Designing an antibody Fv against a DUF5615 domain

An arginine on one of the target's strands was the most distinctive residue of this site, with heavy and light chain loops meeting around it and helices lying on either side. The target was a DUF5615 domain-containing protein from a Hyphomonadaceae bacterium. All structures and outcomes here were computed, so every statement about binding is a prediction drawn from a modelled interface.

Target sequence: MRFLVDTNLPPALATWLIARGQEARHAAVVLSPQADDRAIWAEAIATGAVVITKDSDYLDLAARVGGARVVLLRCGNLKLAPFRAWFEARWPTVEGLLDLGETALELR

Starting Fv: VH: EVQLVESGGGLVQPGGSLRLSCAASGFTFSDYKIHWVRQAPGKGLEWVASIWAVNGNTYYADSVKGRFTISADTSKNTAYLQMNSLRAEDTAVYYCARYHLFKGFAYWGQGTLVTVSS VL: DIQMTQSPSSLSASVGDRVTITCRASQSINNWLAWYQQKPGKAPKLLIYSASKLESGVPSRFSGSRSGTDFTLTISSLQPEDFATYYCQQNEGPPFTFGQGTKVEIK

Numbering is sequential along each chain, and antibody residues are marked heavy or light. That arginine, target R25, began with backbone hydrogen bonds from heavy L101, light N91 and light E92. Each trial was compared with the parent sequence, meaning the best design up to that point.

Trial 1 made the substitution light N30Y, which ranked lower. The CDR-L1 asparagine had grazed target T15 and I18, whereas the tyrosine found no lasting contact. Light E92 gained a salt bridge to target R25, but evidently too little to compensate. The ring may have been too bulky to settle against this helix.

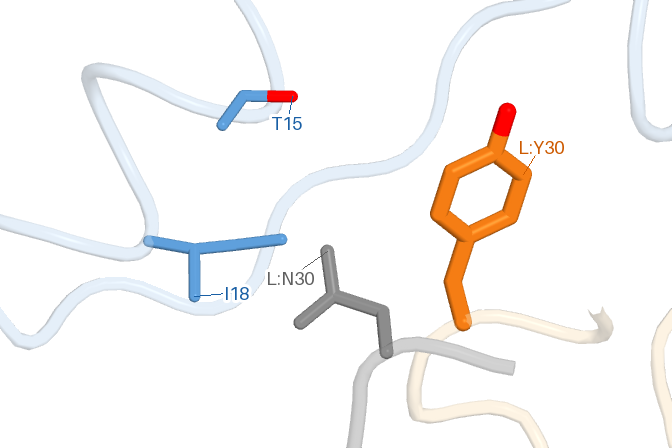
Light N30Y beside target T15 and I18, with the old side chain gray, the new one orange and target residues blue. In every panel, a dashed line is a polar contact in that particular model; only those that persist from model to model count as bonds in the text.

With heavy H100T in trial 2, the modelled interface deteriorated sharply. This CDR-H3 histidine had hydrogen-bonded to target R2 and rested against T47, and the variant could not be placed reliably. A short, branched threonine probably could not span the same space.

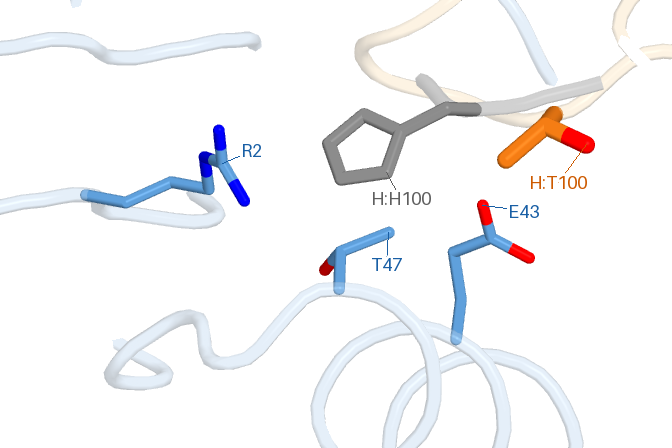
Heavy H100T with target R2, E43 and T47.

Trial 3, heavy F102Y, scored about level with the parent sequence. The phenylalanine in CDR-H3 lay against target R2, E23, A24, R25, T47 and A49. Tyrosine kept all of these and added a hydrogen bond to the target F3 backbone. Burying a hydroxyl costs it its bonds to water, which may have cancelled the gain. Phenylalanine stayed.

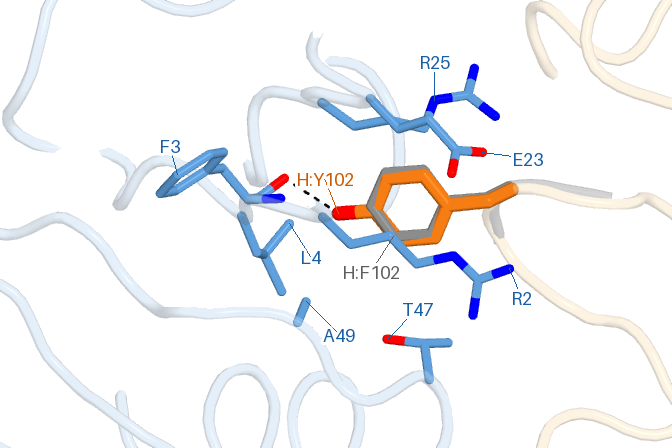
Heavy F102Y among target R2, F3, L4, E23, R25, T47 and A49.

Heavy H100Q ranked far lower in trial 4, leaving no dependable model of the complex. Glutamine can make hydrogen bonds much as histidine does, so polarity alone seemed insufficient here. The flat, compact ring may have mattered for fitting against target T47 or for shaping the loop.

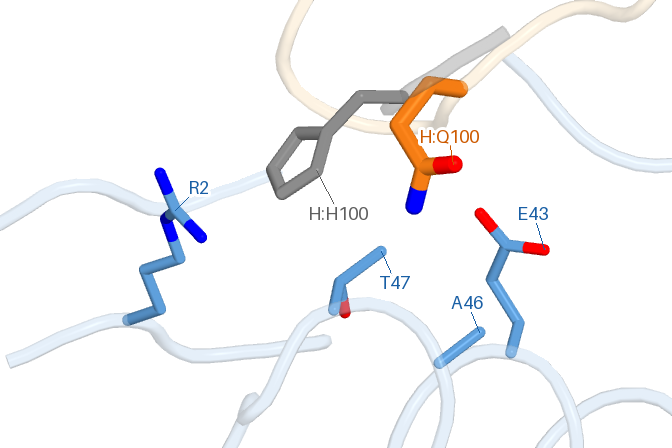
Heavy H100Q near target R2, E43, A46 and T47.

Trial 5 combined heavy F102N with light Y49K/K53Y and underperformed badly in silico. It replaced the well-embedded heavy chain ring with a small amide, changed a light framework tyrosine at the fringe of target R2 and E23, and removed the CDR-L2 lysine lying against E23. The binding arrangement became uncertain. Losing the phenylalanine was a plausible cause, though the substitutions were not separated.

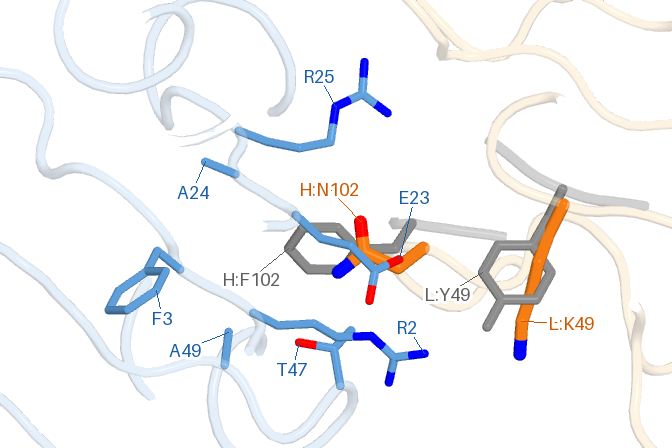
Heavy F102N and light Y49K laid onto the earlier design's pose, with target R2, F3, E23, A24, R25, T47 and A49.

In trial 6, heavy L101F scored below the parent sequence. The leucine had nestled against target R25, V30 and E43, with its backbone bonded to R25. Phenylalanine preserved that, reached target L4 and added a backbone hydrogen bond to E43. The contacts did not explain the decline, although a rigid ring might have strained the fit.

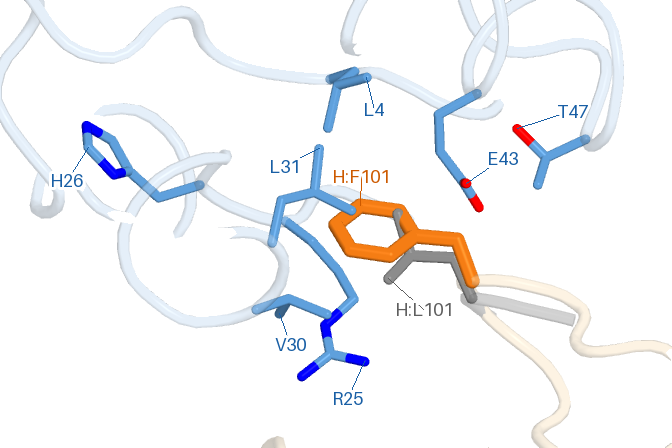
Heavy L101F among target L4, R25, H26, V30, L31, E43 and T47.

Trial 7 joined heavy D31F/F102I to light S50E, and the result ranked far lower, with no trustworthy placement. Heavy D31 had only skimmed target A42, I45 and A46, and light S50 had skimmed E23. Isoleucine lacks the broad face of phenylalanine, and the new glutamate risked repulsion from target E23. Either could have contributed.

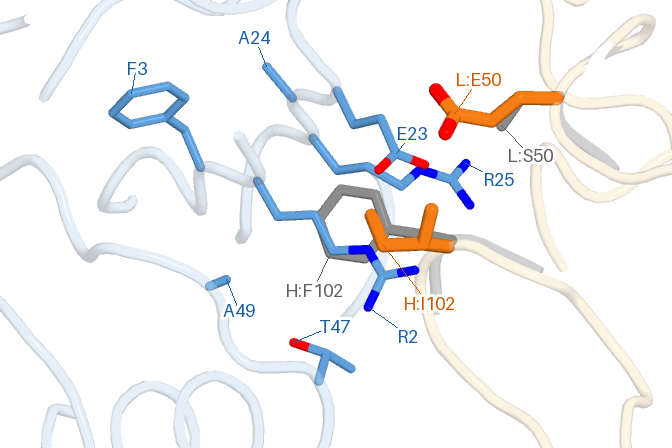
Heavy F102I and light S50E laid onto the earlier design's pose, with target R2, F3, E23, A24, R25, T47 and A49.

The modelled interface also deteriorated severely in trial 8, which carried heavy K33M/L101H and light S50K. Heavy K33 had made glancing contact with target V30, L31 and E43, as light S50 had with E23. A polar histidine in the leucine's largely greasy niche was a reasonable suspect, but with three changes and no reliable structure, the cause stayed open.

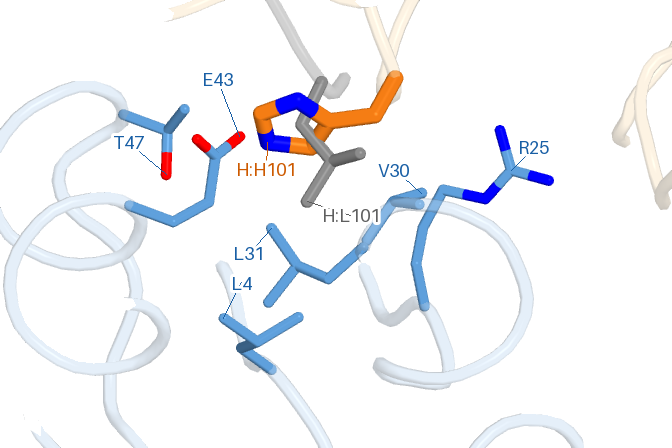
Heavy L101H with target L4, R25, V30, L31, E43 and T47.

Trial 9 tested heavy F102R, which scored far below the parent sequence and lost any well-defined binding mode. The phenylalanine had been lying against target R2 and R25, so the substitution probably crowded positive charges together while giving up the ring's close fit.

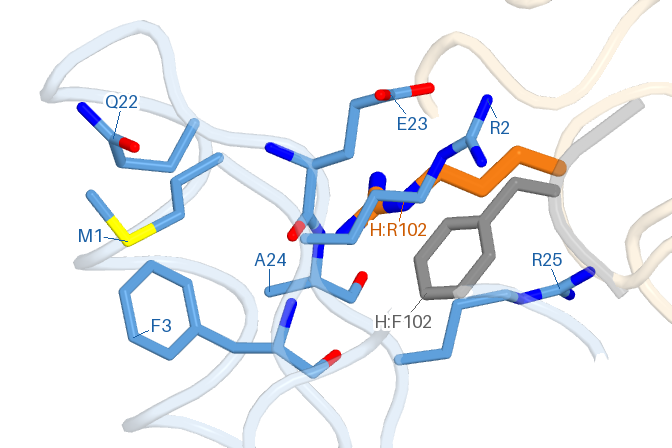
Heavy F102R laid onto the earlier design's pose, with target M1, R2, F3, Q22, E23, A24 and R25.

For trial 10, heavy H100Y/F102M came with light N30T, and the variant ranked much lower. Its position on the target was unresolved. It altered the CDR-H3 residues that met target R2 and T47, along with the slight CDR-L1 contact at T15 and I18, so no single substitution could be blamed from this trial.

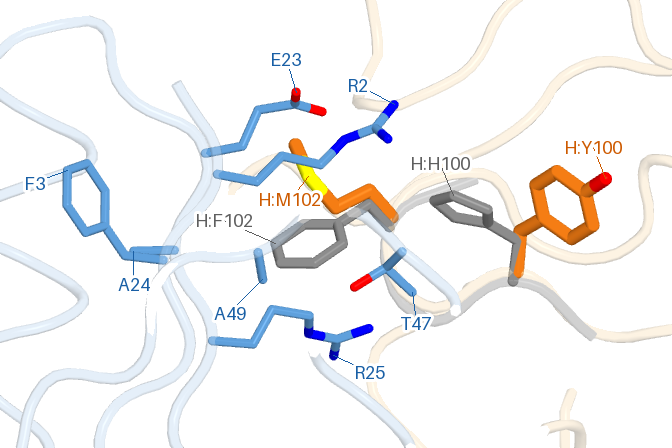
Heavy F102M and H100Y laid onto the earlier design's pose, with target R2, F3, E23, A24, R25, T47 and A49.

Light N91A underperformed in silico in trial 11. The hydrogen bond from this CDR-L3 position to target R25 used the antibody backbone and survived the change. Target contacts therefore offered no explanation, but a polar side chain may have helped support the loop.

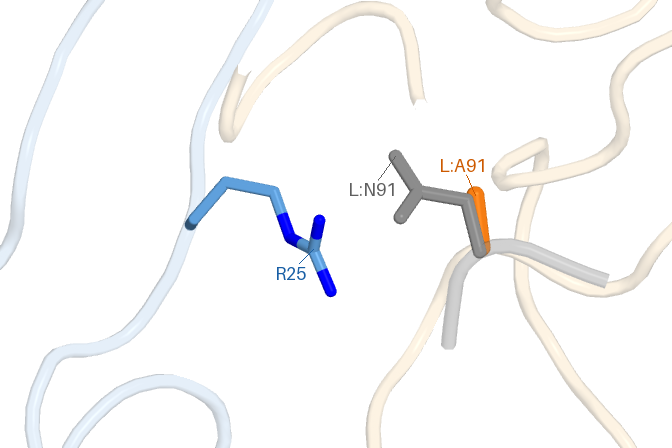
Light N91A beside target R25.

Trial 12 isolated heavy F102M, and it ranked far lower, again without a credible model of the complex. Methionine is hydrophobic and similar in size to phenylalanine, but flexible and ringless. Given that tyrosine had been tolerated, the patch between target R2 and R25 appeared to need a flat aromatic surface.

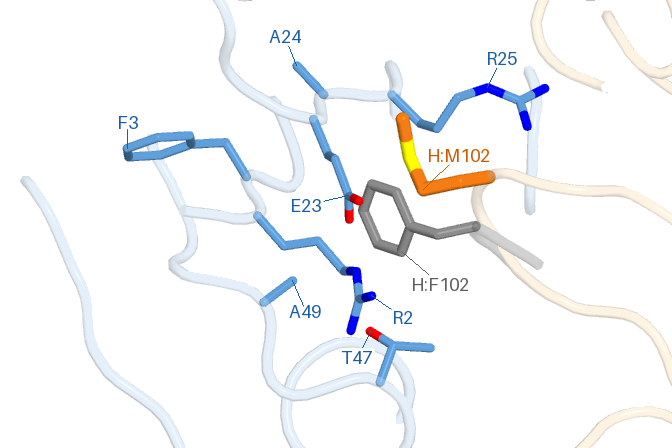
Heavy F102M with target R2, F3, E23, A24, R25, T47 and A49.

Heavy Y59K left the ranking essentially unchanged in trial 13. The CDR-H2 tyrosine's hydrogen bond to the target L31 backbone disappeared, and the lysine made no persistent contact. Meanwhile heavy K33 formed a salt bridge with target E43. These effects may have balanced, or the original bond may have mattered little. The substitution was not kept.

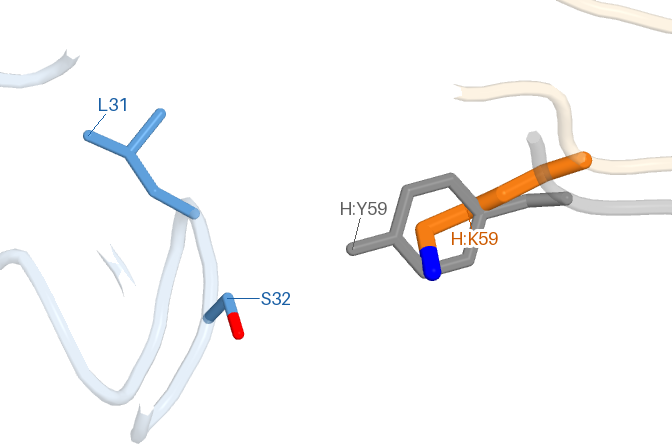
Heavy Y59K near target L31 and S32.

In trial 14, heavy K33L outperformed the parent sequence in silico and was carried forward. The CDR-H1 lysine had brushed target V30, L31 and E43, and the leucine still only brushed L31 and E43. The gains came elsewhere, as heavy L101 settled against target L31 and light K53 formed a salt bridge with E23. Removing a charge beside a hydrophobic patch probably let the surfaces close up.

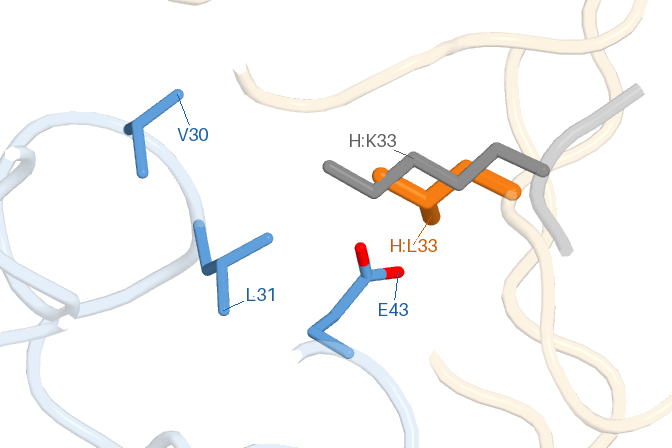
Heavy K33L with target V30, L31 and E43.

With light W32Y in trial 15, the modelled interface improved, giving a new parent sequence. The CDR-L1 tryptophan had lain against target I18, A24 and R25. Tyrosine kept the packing with I18 and R25 and hydrogen-bonded to the A24 backbone, while light N30 came to rest on I18. The smaller ring and its hydroxyl seemed to suit this spot, even though the light K53 salt bridge and a contact between heavy V54 and target A39 were lost.

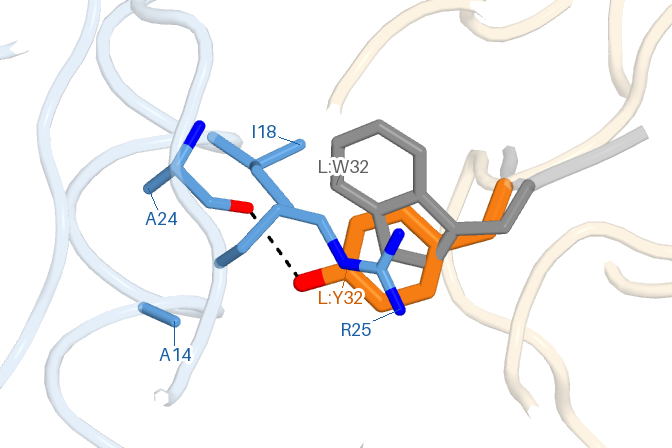
Light W32Y among target A14, I18, A24 and R25.

Trial 16, heavy W52R with light Y32W/E92Y, scored below that parent sequence. In CDR-H2, arginine traded the tryptophan's packing against target L31, A39 and E43 for a salt bridge to E43. Light Y92 kept the backbone bond to target R25 and reached V29. Restoring light W32 removed the bond to target A24, and light N30 left I18. That reversal undid a predicted gain and could have accounted for the decline, so the other two substitutions were hard to judge.

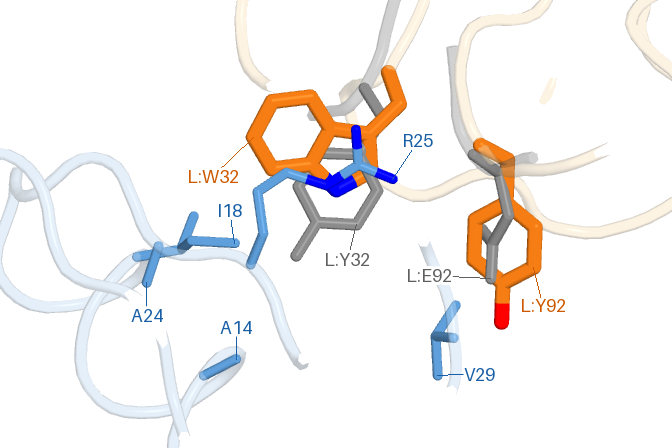
Light Y32W/E92Y with target A14, I18, A24, R25 and V29.

Heavy L101G ranked far lower in trial 17. The leucine had by then been packing against target L4, R25 and V30 and bonding to R25 through its backbone. Glycine was left with a backbone hydrogen bond to target E43, and a new bond from heavy Y99 to R25 did not make up the loss. Removing the side chain likely left a cavity and loosened the loop.

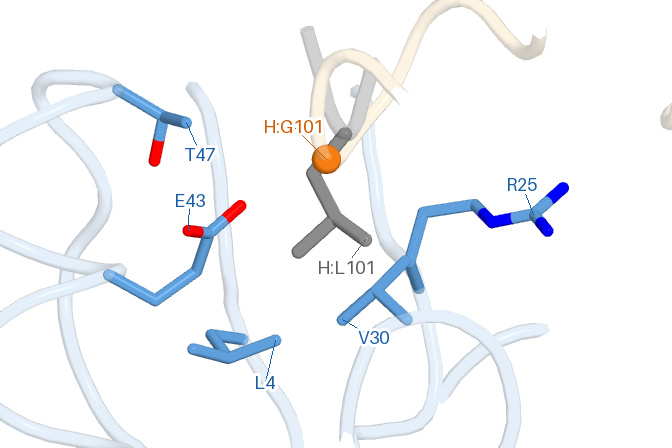
Heavy L101G with target L4, R25, V30, E43 and T47.

Trial 18 combined heavy N55D with light N91S/P94Y, scored above the parent sequence and was kept. Heavy D55 hydrogen-bonded to target S32, where the asparagine had made no steady interaction. Light S91 retained the backbone bond to target R25. Light Y94 lay against target V30 and bonded to its backbone, whereas the proline had scarcely reached it. Heavy L33, W52 and V54 gained packing against target L31, S32 and A39 respectively, while the bonds from heavy Y59 to L31 and light E92 to R25 were lost. A closer fit around target V30 to S32 plausibly explained the gain, but no substitution could take individual credit.

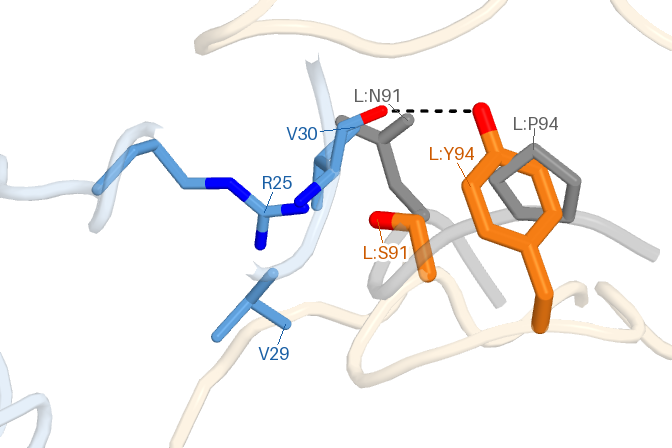
Light N91S/P94Y with target R25, V29 and V30.

The best design overall carried heavy K33L/N55D and light W32Y/N91S/P94Y. It ranked far higher than the start, and its interface was predicted with confidence.

Final Fv: VH: EVQLVESGGGLVQPGGSLRLSCAASGFTFSDYLIHWVRQAPGKGLEWVASIWAVDGNTYYADSVKGRFTISADTSKNTAYLQMNSLRAEDTAVYYCARYHLFKGFAYWGQGTLVTVSS VL: DIQMTQSPSSLSASVGDRVTITCRASQSINNYLAWYQQKPGKAPKLLIYSASKLESGVPSRFSGSRSGTDFTLTISSLQPEDFATYYCQQSEGYPFTFGQGTKVEIK

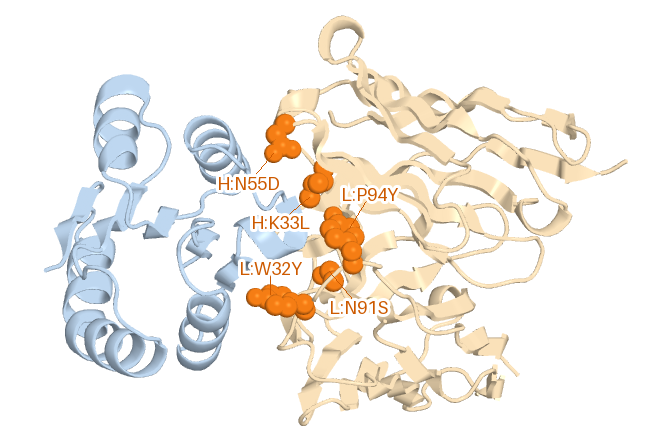
The whole final complex, with the target pale blue, the antibody pale orange and side chains that differ from the start as orange spheres.

The predictions favored an intact CDR-H3 core. That meant histidine at heavy 100 against target T47, leucine at heavy 101 among target L4, R25, V30, L31 and E43, and phenylalanine or tyrosine at heavy 102 between target R2 and R25. Target R25 was held by packing, by backbone hydrogen bonds from heavy 101 and light 91, and by heavy Y99.

Around that core, the models preferred leucine over lysine at heavy 33 beside target L31, and tyrosine at light 32 reaching the target A24 backbone. They also favored, as a set, aspartate at heavy 55, serine at light 91 and tyrosine at light 94, with heavy W52 retained over target L31 and A39. The changes to avoid were nonaromatic residues at heavy 102, threonine or glutamine at heavy 100, glycine or phenylalanine at heavy 101, tyrosine at light 30 and alanine at light 91. Added salt bridges were an unreliable guide, and the predicted gains more often came with snug packing and hydrogen bonds to the target's backbone.